Designing a Minibinder for ClpS

The target is the ATP-dependent Clp protease adapter protein ClpS from Allokutzneria. Its binding site is a helical surface that mixes hydrophobic side chains with polar and charged ones.

Target sequence: MNDASWRVLVWDDDVNTTHVVQYVLYRVCGMSLIDAARTMIMIHQQGYAEVARFSERSDAERLVSGLMVCGLRGGLARVEAVTVG

Starting binder, 94 residues: MSFIEEFLELLRRLMRRANPKARRLLEQMYPAAELSPELLEEMGGGEEVEEVEEEVLEIYYPYIAKELKKIDPEIHREFVREFREIKAKWRASR

The binder meets the site with two helices. Helix 2 reaches target Thr18, Tyr23, Tyr26 and Arg27, while helix 3 runs along the target from Leu33 to His44. All structures and effects on binding here are computed predictions, not measurements. Each mutant is made from, and compared with, the best design so far, called the template. Mutations are always in the binder.

1. If the Val56 to Leu mutant were made, would it lose its grip on the target? Prediction: No, its grip would tighten. In helix 3, Val56 rests against target Ala37, whereas leucine meets target Ile34. Binder Gln28 also exchanges a backbone hydrogen bond with target Thr18 for another hydrogen bond to that residue. The longer side chain may fit this hydrophobic patch better in the present setting. Leu56 is carried forward.

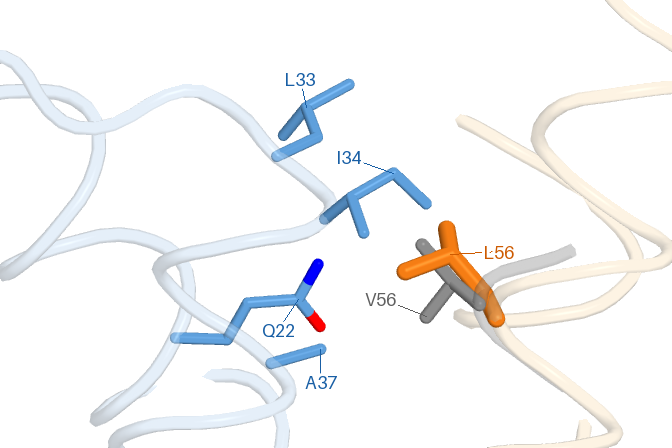
Val56 to Leu near target Leu33, Ile34 and Ala37, with the old side chain gray, the new one orange and target residues blue. Only one of the repeated predictions is pictured each time, with dashes for its possible hydrogen bonds; the text goes by what most predictions agree on, which may be fewer bonds.

2. In the model, does Pro31 to Leu tighten or loosen the complex? Prediction: It tightens the complex. Both residues lie against target His19 from helix 2. Binder Ala32 now touches that histidine too, and Leu56 reaches target Leu33, although binder Tyr60 loses its packing with target Thr18 and Met40. Proline cannot donate a backbone hydrogen bond, so removing it may let the helix settle more comfortably. Leu31 joins the template.

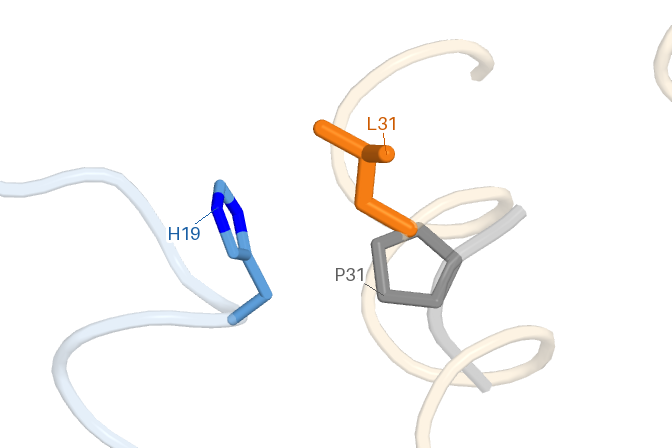
Pro31 to Leu beside target His19.

3. After Ser36 to Ala, Val52 to Ile and Leu56 to Val, how well does the binder bind? Prediction: Probably less well than before. Ser36 has no steady contact in this template, and alanine only grazes target Leu33. Ile52 sits more fully against target Ile34 than valine does, and binder Leu35 gains target Tyr23. Val56 keeps target Ile34 but gives up Leu33. That loss may matter, though the mutations cannot be judged separately. The template stays.

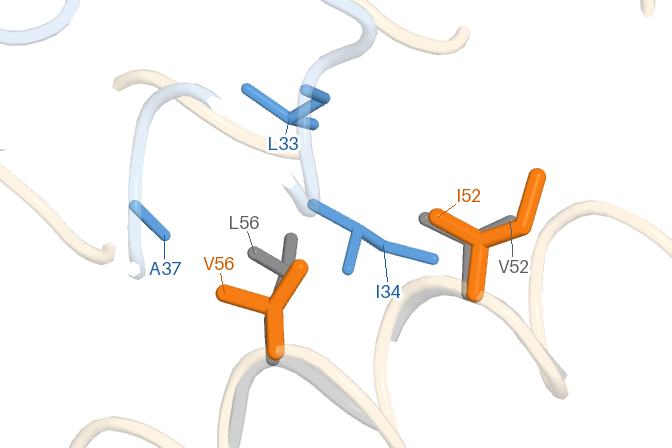
Leu56 to Val and Val52 to Ile, with target Leu33, Ile34 and Ala37.

4. Does the mutant with Arg17 to Lys, Gln28 to Ser and Leu56 to Val bind more tightly or more loosely than the template? Prediction: More loosely. Position 17, in helix 1, has no lasting target contact either way. Ser28 preserves glutamine's hydrogen bonds to target Thr18 but not its packing against Thr17 and Thr18. Val56 keeps leucine's partners, while binder Met29 gains target Thr18 and binder Ile59 loses target Ile34. The smaller side chains may fill the interface less well. None is kept.

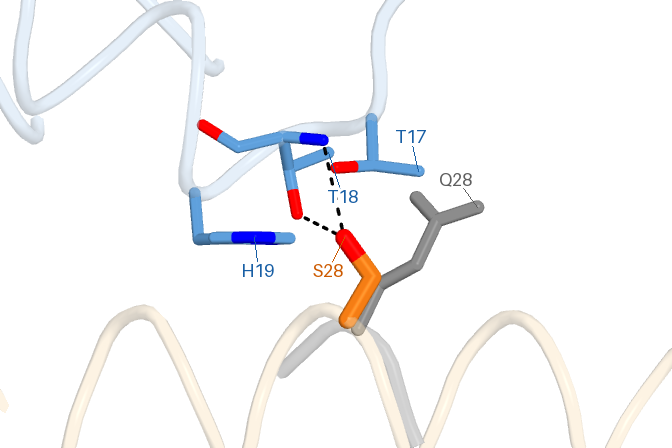
Gln28 to Ser beside target Thr17, Thr18 and His19.

5. Are Glu42 to Lys, Ile59 to Ala and Tyr60 to Phe together likely to hurt the interaction? Prediction: Yes, severely. In the template, Glu42 forms a salt bridge with target Arg27, Ile59 covers target Ile34, Ala37 and Arg38, and Tyr60 hydrogen bonds to target Gln22. The mutant cannot be placed reliably, so its contacts are unknown. The reversed charge, the lost bulk and the missing hydroxyl could each contribute. The template is unchanged.

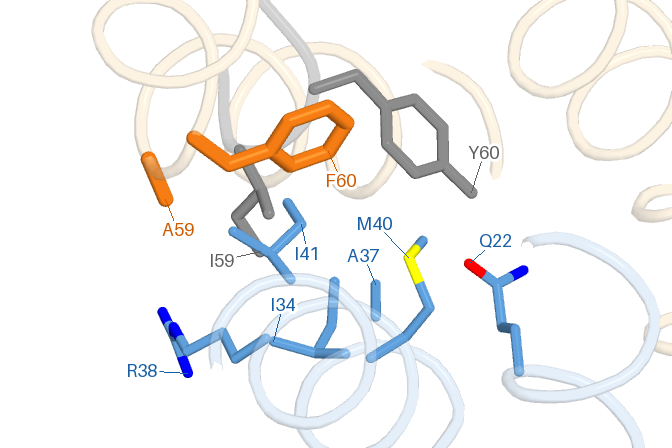
Tyr60 to Phe and Ile59 to Ala, overlaid on the template's pose near target Gln22, Ile34, Ala37 and Arg38.

6. Would the binder bind better or worse after Ala32 to Val? Prediction: Worse. Alanine in helix 2 touches target His19, and valine adds target Thr18. Over in helix 3, however, binder Leu56 loses target Leu33. With this template's other side chains, the extra bulk may shift how the two helices sit. Ala32 stays.

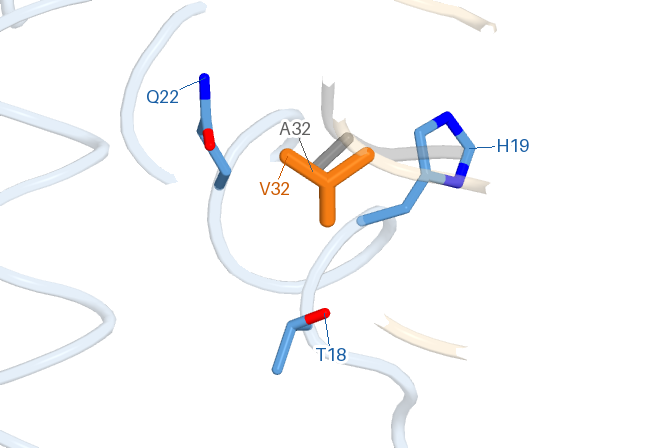
Ala32 to Val among target Thr18, His19 and Gln22.

7. If Leu35 to Val, Pro37 to Lys and His76 to Ala were made together, would the binder lose its grip? Prediction: No, it would hold more tightly. None of the old residues contacts the target steadily. Val35 now nestles against target Tyr23, and binder Ser36 gains a hydrogen bond to target Gln22. Lys37 in helix 2 and Ala76 in helix 4 find no regular partner. Better packing or removal of the proline may help, but no mutation can be credited alone. All three enter the template.

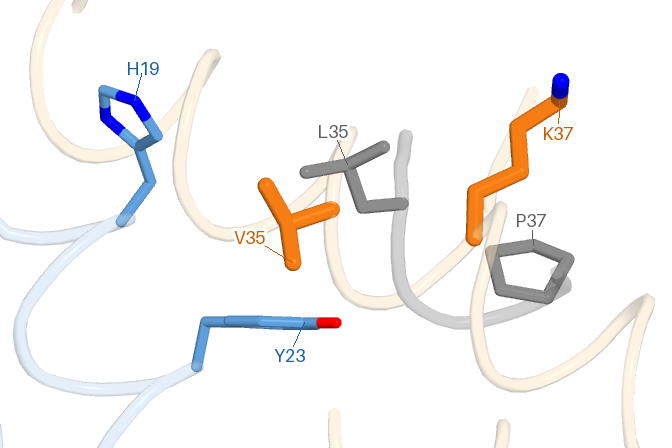
Leu35 to Val and Pro37 to Lys, with target His19 and Tyr23.

8. Does Ala32 to Gln tighten or loosen the modelled complex? Prediction: It loosens it greatly. Ala32 lies against target His19 and makes a backbone hydrogen bond to target Gln22. With glutamine, the binder adopts a different pose, in which this residue touches target Thr17 and His19 and lacks that bond. A long polar side chain seems hard to accommodate in the original arrangement. The mutation is dropped.

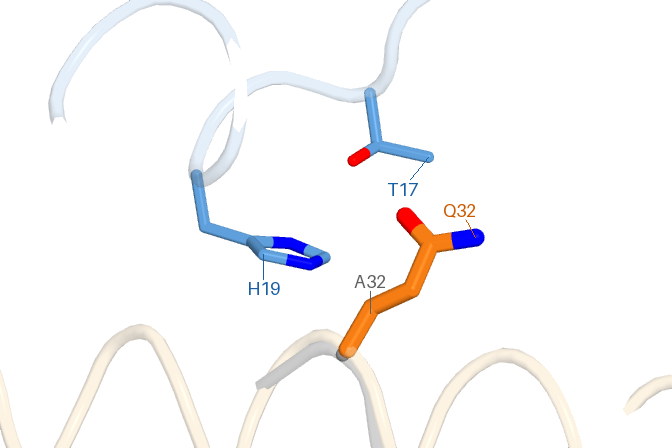
Ala32 to Gln near target Thr17 and His19, with the template overlaid on the mutant's pose.

9. After Tyr60 to Leu, how well does the binder bind? Prediction: Probably less well than the template. Tyrosine hydrogen bonds to target Gln22 from helix 3, while leucine has no polar tip and merely brushes target Met40 and Ile41. Binder Gln28 and Ala32 also lose backbone hydrogen bonds to the target, and Leu56 slips off target Ile34. Tyrosine's reach and hydroxyl may help to align both helices. Tyr60 is retained.

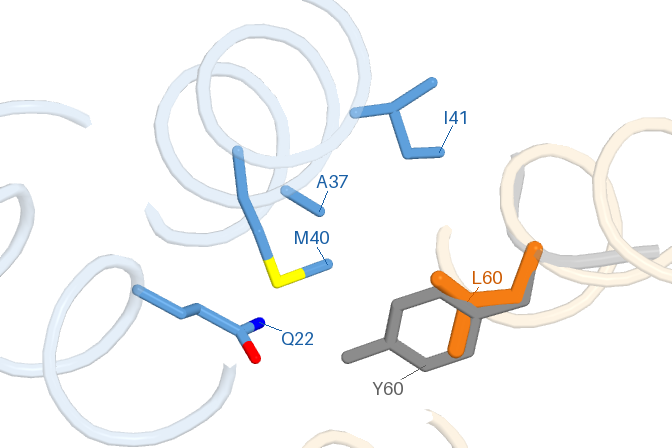
Tyr60 to Leu among target Gln22, Ala37, Met40 and Ile41.

10. Does the Tyr63 to Lys mutant bind more tightly or more loosely than the template? Prediction: Far more loosely. This helix 3 tyrosine lies across target Ile41, His44 and Gln45 and hydrogen bonds to the histidine. The lysine mutant yields no dependable pose. A flexible, charged chain presumably cannot replace the broad face of the ring. Tyr63 stays.

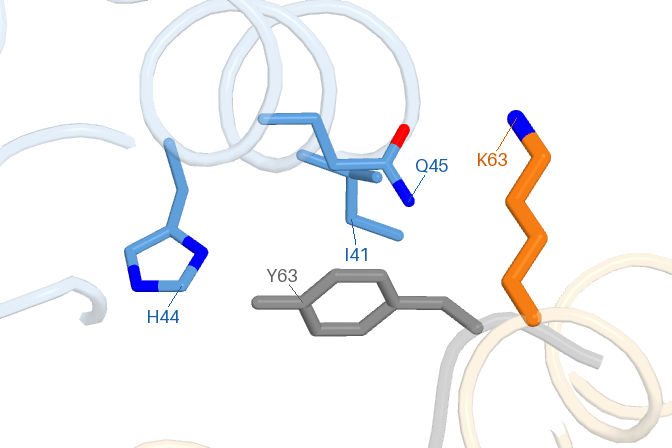
Tyr63 to Lys, overlaid on the template's pose beside target Ile41, His44 and Gln45.

11. Is Ile59 to Phe likely to hurt the interaction? Prediction: Yes, a great deal. Phenylalanine keeps isoleucine's contacts with target Ala37 and Arg38 but trades Ile34 for Ile41, and binder Met43 loses target Leu33. Since both side chains are hydrophobic, shape is the likely problem: the rigid ring may be too large to sit neatly over target Ala37. The template keeps Ile59.

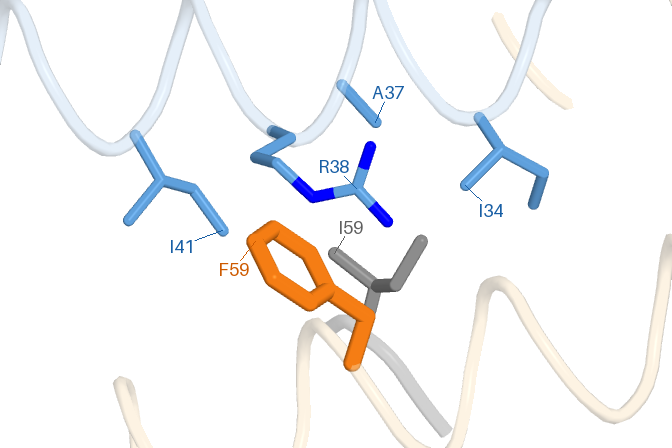
Ile59 to Phe among target Ile34, Ala37, Arg38 and Ile41.

12. Would the binder bind better or worse after Ala32 to Val, Ser36 to Ala and Leu56 to Val? Prediction: Better. Val32 keeps target His19 and the backbone hydrogen bond to target Gln22, and adds target Thr18 and Met40. Ala36 gives up serine's hydrogen bond to target Gln22, and Val56 still meets target Leu33 and Ile34. Binder Met43 gains target Tyr26, while binder Gln28 loses its backbone bond to target Thr18. Each mutation appears in an earlier, poorer mutant, Val32 on its own, so context seems to matter. Perhaps the smaller neighbors at binder positions 35 and 36 let Val32 settle in. All three are carried forward.

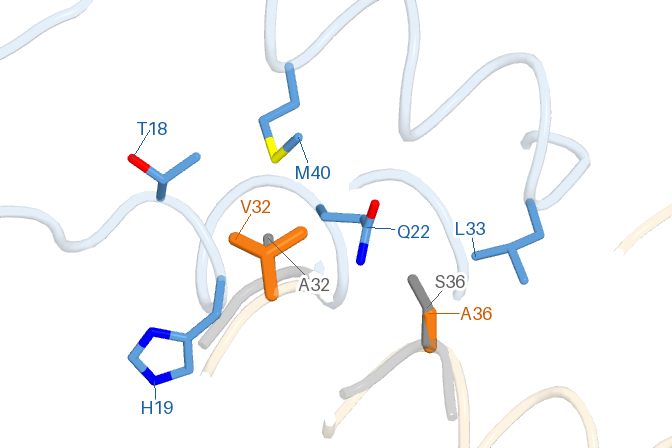
Ala32 to Val and Ser36 to Ala, with target Thr18, His19, Gln22, Leu33 and Met40.

13. If Met29 to Tyr, Pro62 to Glu and Glu85 to Lys were made together, would the binder lose its grip? Prediction: Yes, its grip would loosen sharply. Positions 29 and 85 have no steady target contact before or after. In helix 3, Glu62 gains a hydrogen bond to target His44 that proline lacks, but the binder sits in a different pose. These contacts do not explain the decline. The template stands.

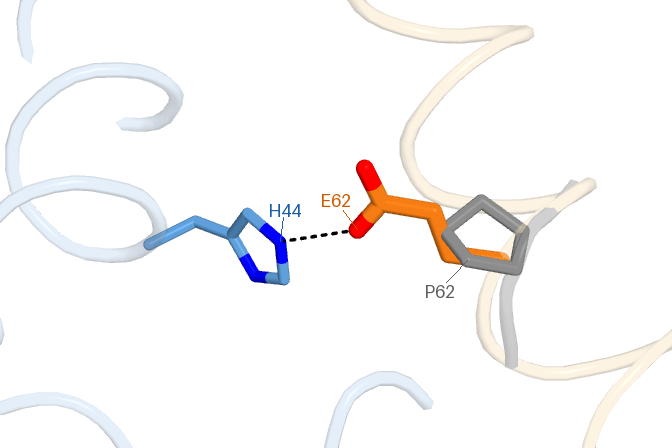
Pro62 to Glu near target His44, with the template overlaid on the mutant's pose.

14. In the model, do Val52 to Ile, Lys87 to Arg and Ser93 to Ala tighten or loosen the complex? Prediction: Neither; it holds about as well. Ile52 meets target Leu33 and Ile34 just as valine does, and the other two positions, in helix 4, do not engage the target. These conservative changes appear to offer nothing new, and they are not kept.

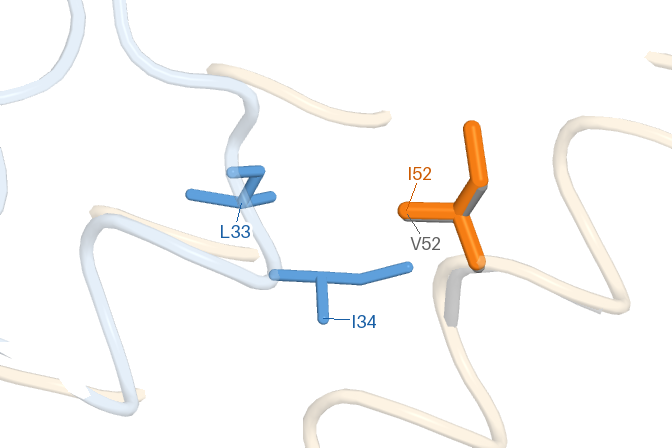
Val52 to Ile beside target Leu33 and Ile34.

15. After Leu39 to Gln, how well does the binder bind? Prediction: Probably far less well. From helix 2, leucine fits against target Tyr23, Tyr26 and Leu33, whereas glutamine only skims the tyrosines. Binder Val32 loses its backbone bond to target Gln22, and binder Met43 loses target Tyr26. A polar amide seems a poor match for this hydrophobic cluster. Leu39 remains.

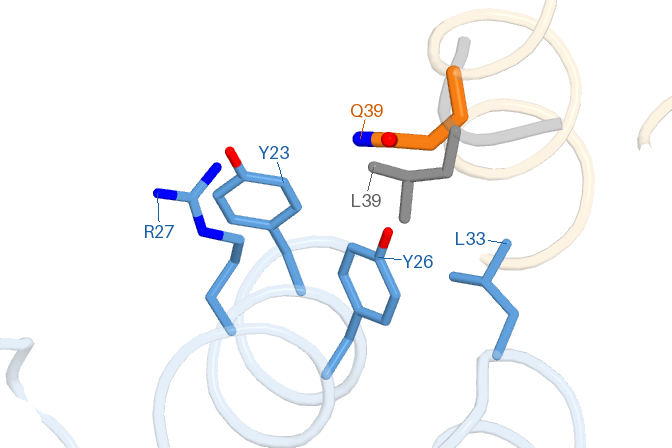
Leu39 to Gln among target Tyr23, Tyr26, Arg27 and Leu33.

16. Does the Leu31 to Lys mutant bind more tightly or more loosely than the template? Prediction: Neither; it binds about as well. Lysine leans on target His19 as leucine does, probably through the nonpolar part of its chain. This suggests that the earlier gain here owes more to removing proline than to leucine itself. The template keeps Leu31.

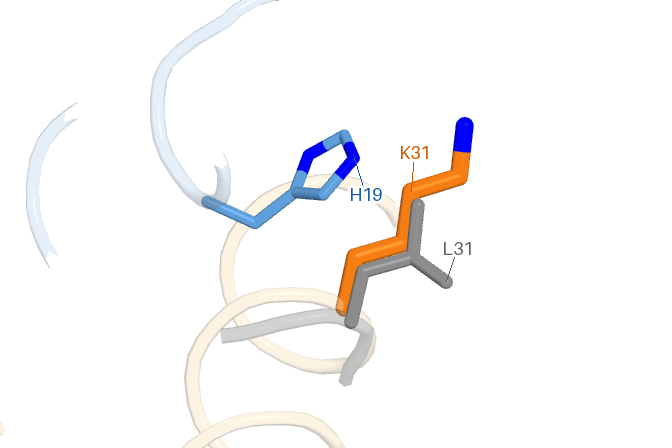
Leu31 to Lys beside target His19.

17. Is Val32 to Pro likely to hurt the interaction? Prediction: Yes, badly. Valine contacts target Thr18, His19 and Met40, and its backbone bonds to target Gln22. With proline, no trustworthy placement emerges. Proline may distort helix 2 just where its backbone approaches the target. Val32 stays.

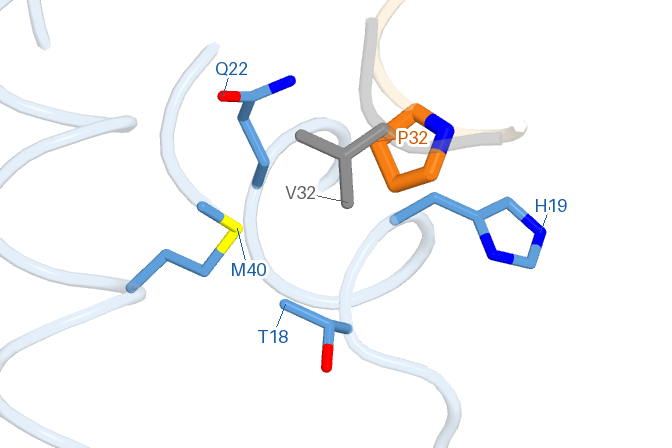
Val32 to Pro, overlaid on the template's pose near target Thr18, His19, Gln22 and Met40.

18. Would the binder bind better or worse after Glu42 to Phe, Ile59 to Met and Tyr60 to Arg? Prediction: Much worse. The mutations replace the acidic partner of target Arg27, the branched side chain over target Ile34, Ala37 and Arg38, and the tyrosine bonded to target Gln22. The mutant's pose is too uncertain to read new contacts from, and the effect cannot be assigned to one mutation. None is kept.

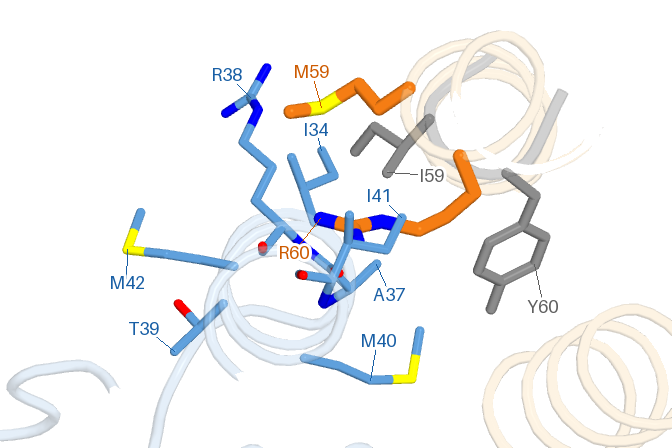
Ile59 to Met and Tyr60 to Arg, overlaid on the template's pose near target Ile34, Ala37, Arg38, Met40 and Ile41.

The best design overall is mutant 12, which has a confidently modelled interface and is predicted to bind far better than the starting binder. It carries Pro31 to Leu, Ala32 to Val, Leu35 to Val, Ser36 to Ala, Pro37 to Lys and His76 to Ala, with position 56 back at valine.

Final sequence: MSFIEEFLELLRRLMRRANPKARRLLEQMYLVAEVAKELLEEMGGGEEVEEVEEEVLEIYYPYIAKELKKIDPEIAREFVREFREIKAKWRASR

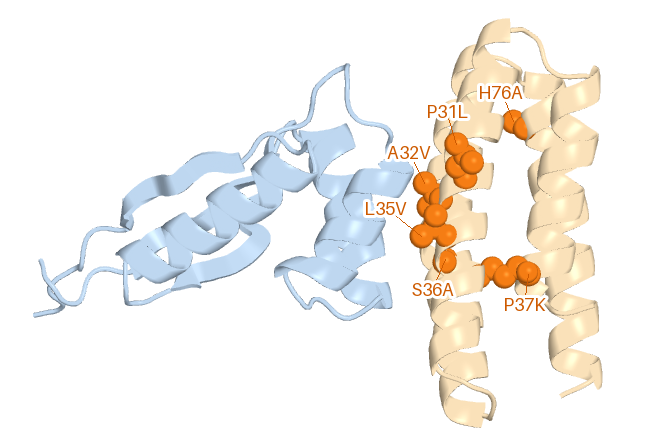
The final complex, with the target pale blue, the binder pale orange and side chains that differ from the start as orange spheres.

The predictions favor two helices with closely fitted hydrophobic side chains and a few polar anchors. On binder helix 2, they favor leucine at 39 against target Tyr23, Tyr26 and Leu33. Position 32 suits a small residue, alanine or valine depending on context, whose backbone can bond to target Gln22. Position 31 accepts leucine or lysine. Binder Val35 on target Tyr23 and Glu42 opposite target Arg27 belong to the best interface, though neither is tested alone.

On binder helix 3, the predictions favor isoleucine at 59 over target Ala37, tyrosine at 60 for target Gln22, and tyrosine at 63 against target Ile41, His44 and Gln45. Aliphatic residues at 52 and 56 cover target Leu33 and Ile34, with some latitude in size. The choices they disfavor in the binder are proline at 31 or 32, glutamine at 32 or 39, phenylalanine at 59, leucine at 60 and lysine at 63.